# Fitting a nanobody to a Spirulina response regulator

A phenylalanine sits on one helix of our target, an aromatic ring in a neighbourhood rich in arginines. The target is a response regulator from Spirulina, or possibly one domain of it.

Target sequence: MTHILVVEDSRTQRHLIARWLVKKNFQVTTVRDGLEALKQIRKQPPDIVLLDVVMPHMNGYEICRFLKSNRRTEQIRVILCSTKSTQIDRYWGLKQGADAYLCKPFKSKELLQTILRLVPPPTAT

The binder is a 124-residue nanobody, with recognition loops CDR1, CDR2 and CDR3.

Starting sequence: QVQLVESGGGLVQAGGSLRLSCAASRRGILFSEMAWFRQAPGKEREFVAKIEGLDDDTTYGDSVKGRFTISRDNAEYLVYLQMDSLKPEDTAVYYCAARRHSRRGTGPELYDYWGQGTQVTVSS

Numbering runs sequentially along each chain rather than by an antibody scheme. Each variant is built on and compared with the current lead, the best design so far. Every structure and outcome here is computed, and none comes from the bench.

## 1. L30V

The starting design has no reliable placement on the target, so the contacts of L30 in CDR1 are unknown. What happens to predicted binding with L30V?

Prediction: Binding probably deteriorates, and L30 stays.

The valine variant cannot be placed either, so contacts offer no explanation.

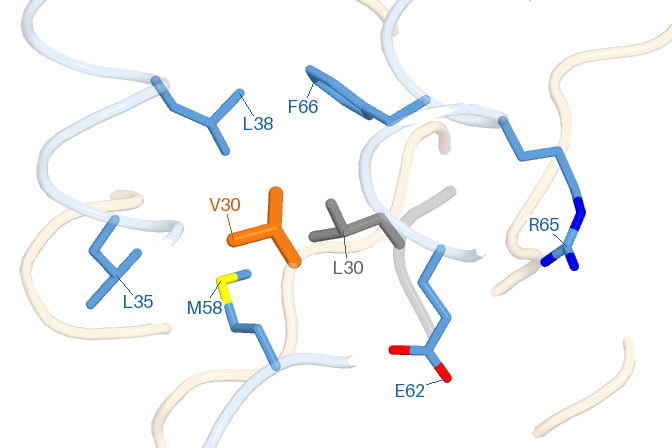
L30V near target L38, M58 and F66, with the old side chain gray, the new one orange and target residues blue. Dashes in these pictures mark polar contacts in a single prediction; the text counts only contacts that most of the models share.

## 2. L54F

L54, in CDR2, likewise has no known partners. Would L54F strengthen the modelled grip?

Prediction: Yes, it strengthens predicted binding, and this variant becomes the current lead.

A defined pose emerges, with F54 against target I41, R42, F66, N70 and T73, and a backbone hydrogen bond to R42. The larger ring plausibly covers this partly nonpolar surface better than leucine.

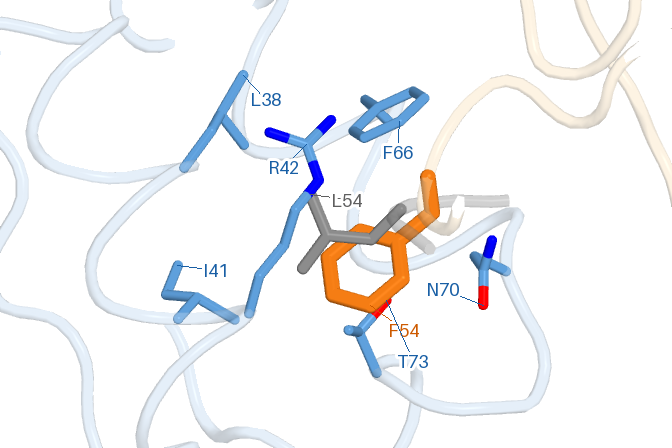
L54F among target I41, R42, F66, N70 and T73.

## 3. G53W

Next door, G53 makes only a backbone hydrogen bond to target R42. Is predicted binding diminished by G53W?

Prediction: No, it is expected to be enhanced, and W53 is carried forward.

W53 keeps that bond and lies against target L38, R42 and F66. The pose shifts: binder S32 bonds to target N70, F54 reaches target R72, and binder D56 pairs with R42, while binder L30 loses contacts with target E62 and R65. The added aromatic surface probably outweighs those losses.

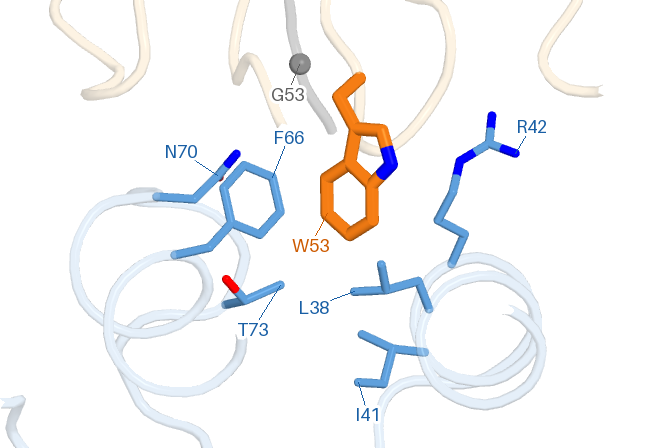
G53W beside target L38, R42 and F66.

## 4. S32A

S32, in CDR1, now hydrogen-bonds to target N70. Is S32A a poorer predicted binder than the current lead?

Prediction: Yes, it is modelled as poorer, so serine stays.

Alanine only grazes target F66 and N70, and binder S102 loses its contacts with target S69 and N70. The hydroxyl may help seat both CDR1 and CDR3.

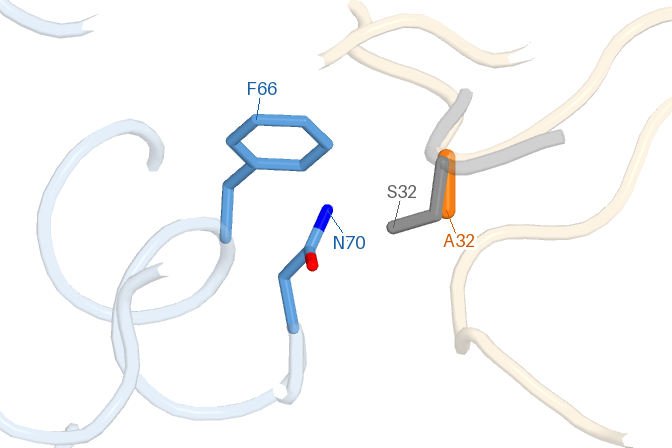
S32A beside target F66 and N70.

## 5. R99A

R99, in CDR3, has no consistent partner on the target. If the binder carried R99A, would predicted binding get stronger?

Prediction: Yes, it is expected to get stronger, and A99 joins the lead.

Alanine has no consistent partner either, though binder S102 gains a hydrogen bond to target N70. The benefit may be indirect, through loop shape or less positive charge near an arginine-rich site.

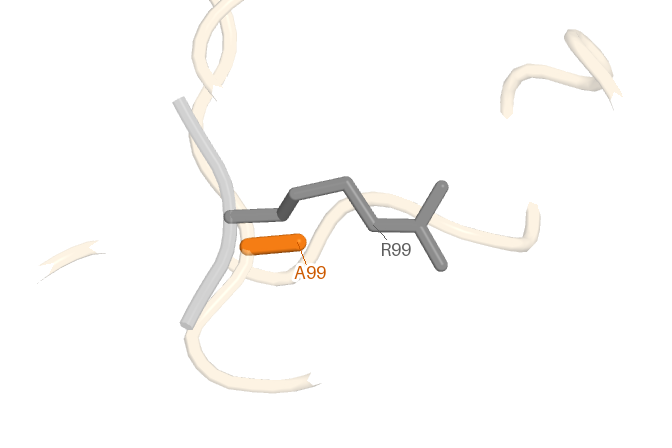
R99A, with no target residue close enough to draw.

## 6. D55E

D55, in CDR2, forms a salt bridge with target R72. Would D55E be expected to raise or lower binding?

Prediction: Lower it, most likely, and by a lot. D55 stays.

The binder no longer settles into a dependable pose. Since the charge is unchanged, glutamate's extra length is the likely problem.

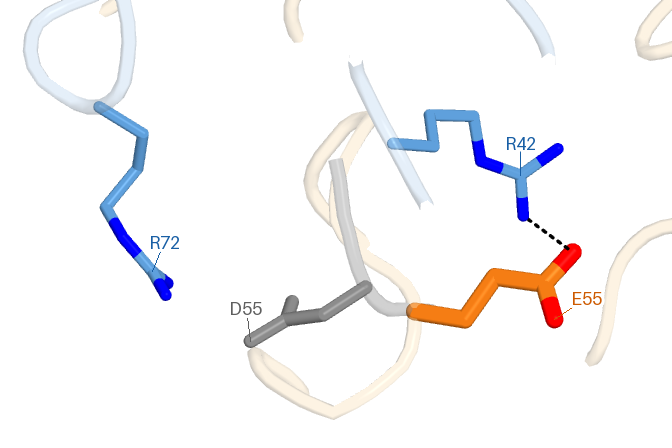
D55E near target R42 and R72.

## 7. S32N and R100L

S32 hydrogen-bonds to target N70, while R100 in CDR3 sits near the like-charged target R65. What happens to predicted binding with S32N and R100L together?

Prediction: Binding probably improves, and both substitutions are kept.

N32 rests against target F66 and N70, hydrogen-bonding to N70 and the F66 backbone. L100 makes a backbone hydrogen bond to R65. Binder L30 gains contacts with target E62 and I63, although binder E52 loses a salt bridge to target R72 and S102 loses hydrogen bonds to target N70 and R71. Better bonding at 32 and relief of repulsion at 100 are both plausible, but the credit cannot be divided.

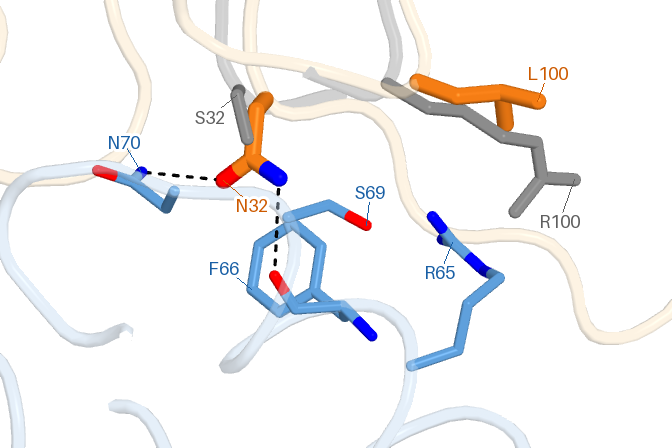
S32N and R100L with target R65, F66, S69 and N70.

## 8. D55E in a new background

In the updated lead, D55 still pairs with target R72. Would D55E strengthen the modelled grip here?

Prediction: No, it weakens the predicted grip, and aspartate stays.

This time the pose holds. E55 keeps the salt bridge and binder D57 also pairs with target R72, but F54 loses its backbone hydrogen bond to target R42. The longer side chain may nudge CDR2 out of position.

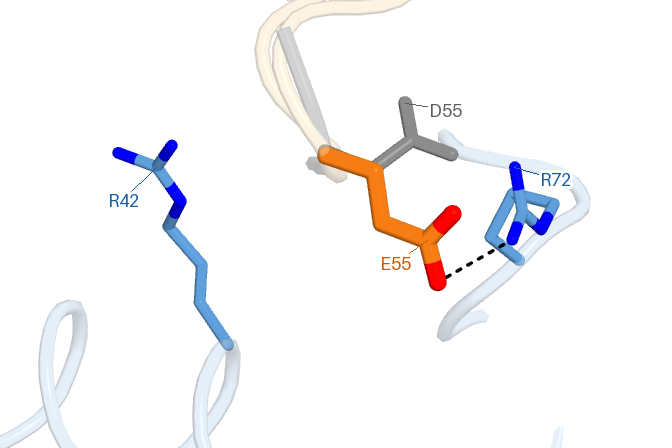
D55E alongside target R42 and R72.

## 9. N32F

N32 touches and hydrogen-bonds to target F66 and N70. Is predicted binding diminished by N32F?

Prediction: Yes, it is expected to be greatly diminished. N32 remains.

No trustworthy pose is found. A phenyl ring cannot make the amide's hydrogen bonds and is probably too bulky here.

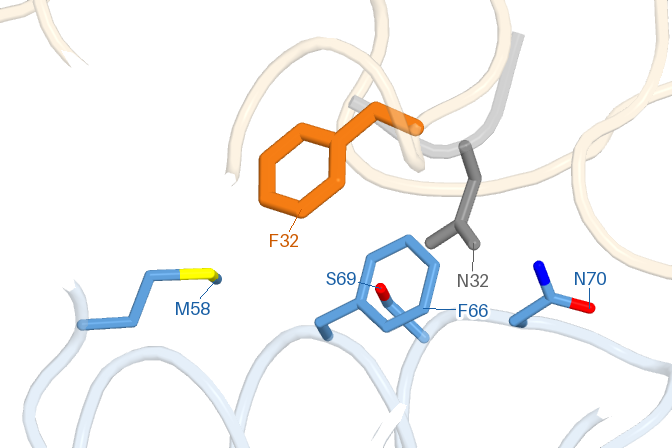
N32F near target M58, F66, S69 and N70.

## 10. L30H and H101Q

L30 nestles among target L38, M58, E62, I63 and F66, with backbone hydrogen bonds to E62 and R65. H101, in CDR3, touches target S69. Is a variant with L30H and H101Q a poorer predicted binder than the current lead?

Prediction: Yes, it is modelled as far poorer. Neither substitution is kept.

Q101 still touches S69, whereas H30 retains only L38, M58 and F66 and loses the backbone bonds. A polar ring in a hydrophobic patch is the likelier culprit, though neither change is tested alone.

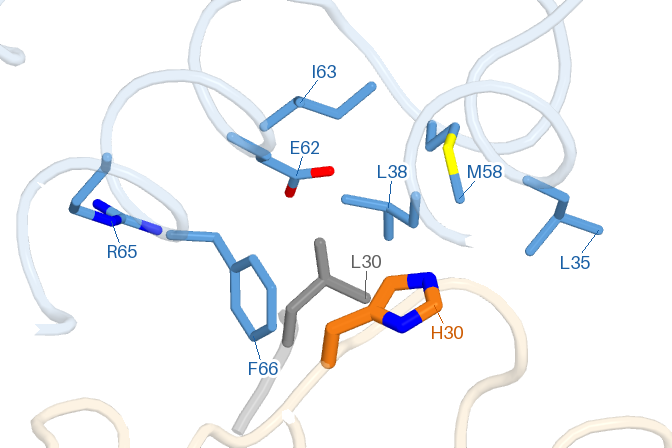
L30H among target L38, M58, E62, I63 and F66.

## 11. R104D

R104, in CDR3, makes no lasting contact with the target. If the binder carried R104D, would predicted binding get stronger?

Prediction: No, it is expected to stay about the same, and the lead keeps R104.

D104 forms a salt bridge with target R71, and binder S102 gains hydrogen bonds to target N70 and R71. However, binder E52 loses its own bridge to R71, so the changes may cancel.

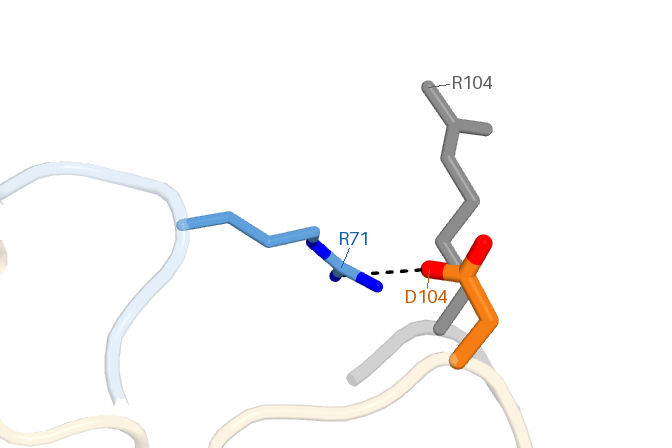
R104D beside target R71.

## 12. G28D

G28, in CDR1, only brushes target E62. Would G28D be expected to raise or lower binding?

Prediction: Raise it, most likely. D28 enters the lead.

Aspartate makes just glancing contact with target H57 and E62, which does not explain the gain.

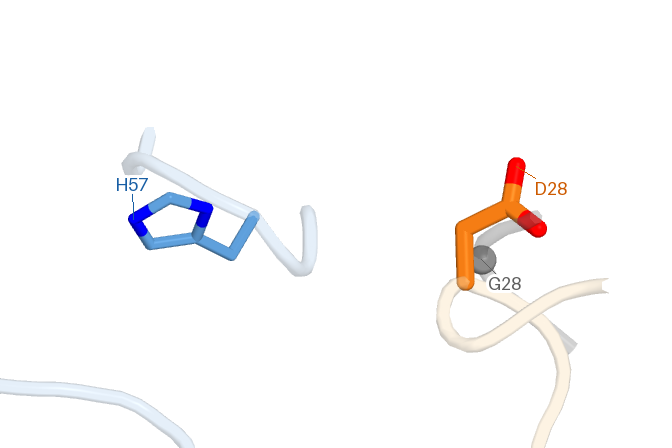
G28D near target H57.

## 13. L100S

L100 leans on target R65 and makes a backbone hydrogen bond to it. What happens to predicted binding with L100S?

Prediction: Binding probably deteriorates, so leucine stays.

Serine loses the bond and merely skims target R65 and S69, while binder L30 loses its packing against target E62 and I63. Both side chains are neutral, so leucine's nonpolar bulk seems useful in itself.

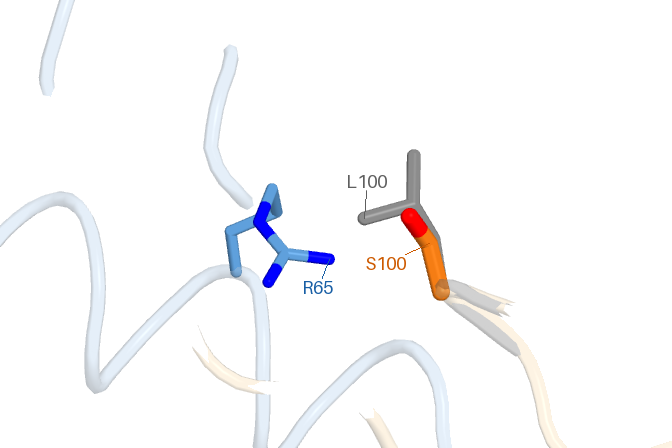
L100S beside target R65.

## 14. F54L

F54 now lies against target P45, R72 and T73, with a backbone hydrogen bond to R42. Would the reversion F54L strengthen the modelled grip?

Prediction: No, it sharply weakens the predicted grip. F54 is retained.

Leucine keeps target R72 and T73 but loses P45 and the R42 bond. As in variant 2, the ring appears to fill space that leucine cannot.

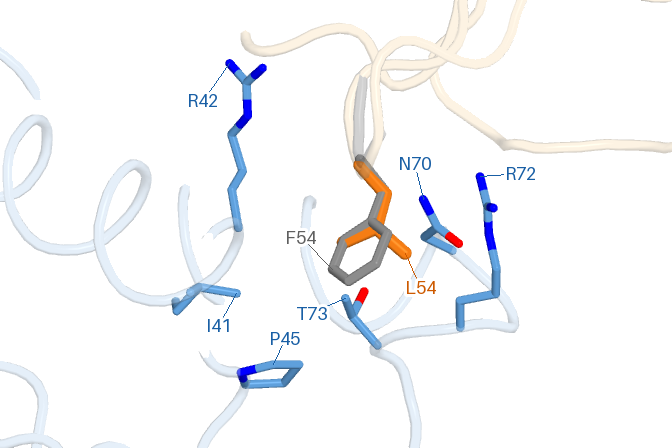
F54L among target R42, P45, R72 and T73.

## 15. N32K

N32 still holds its hydrogen bonds to target N70 and the F66 backbone. Is predicted binding diminished by N32K?

Prediction: Yes, it is expected to fall steeply, and N32 stays.

The binder can no longer be reliably placed. Lysine is probably too long, and it brings positive charge to an already positive surface.

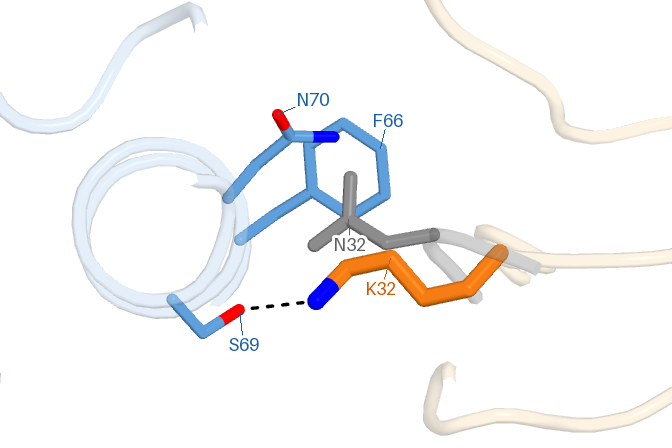
N32K near target F66, S69 and N70.

## What this target wants

The best design is variant 12, which carries G28D, S32N, G53W, L54F, R99A and R100L. It has a confidently modelled interface and is predicted to bind far better than the start.

Final sequence: QVQLVESGGGLVQAGGSLRLSCAASRRDILFNEMAWFRQAPGKEREFVAKIEWFDDDTTYGDSVKGRFTISRDNAEYLVYLQMDSLKPEDTAVYYCAAALHSRRGTGPELYDYWGQGTQVTVSS

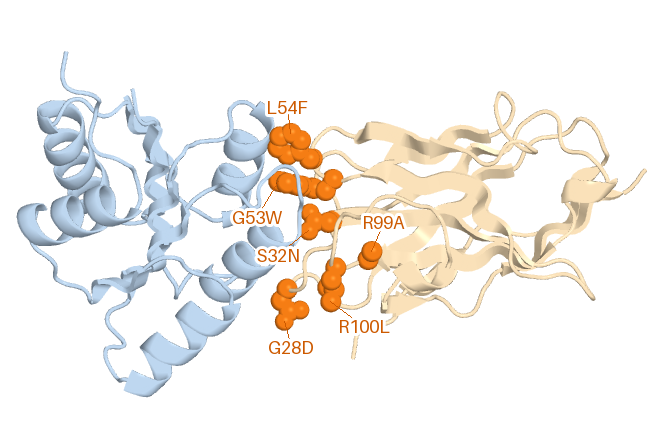
The final complex, with the target pale blue, the binder pale orange and side chains that differ from the start as orange spheres.

The predictions favor a hydrophobic core built from binder positions 30, 53 and 54. Leucine at 30 fits among target L38, M58, I63 and F66. Large aromatics suit the other two, with tryptophan against target L38, R42 and F66, and phenylalanine against target P45, R72 and T73.

Beside that core, they favor a compact hydrogen-bonding residue such as asparagine at binder position 32, facing target F66 and N70, and a nonpolar one such as leucine at 100, against target R65. Aspartates at 55 and 56 pair with target R72 and R42, respectively. Alanine at 99 and aspartate at 28 also help in the models, without firm contacts of their own.

The predictions argue against shrinking 30, 54 or 100, lengthening the acid at 55, or making 32 nonpolar, bulky or positive. A polar residue at 30 is probably best avoided too. Even on this arginine-rich surface, they favor preserving close fit and backbone hydrogen bonds over adding a salt bridge at the cost of existing contacts.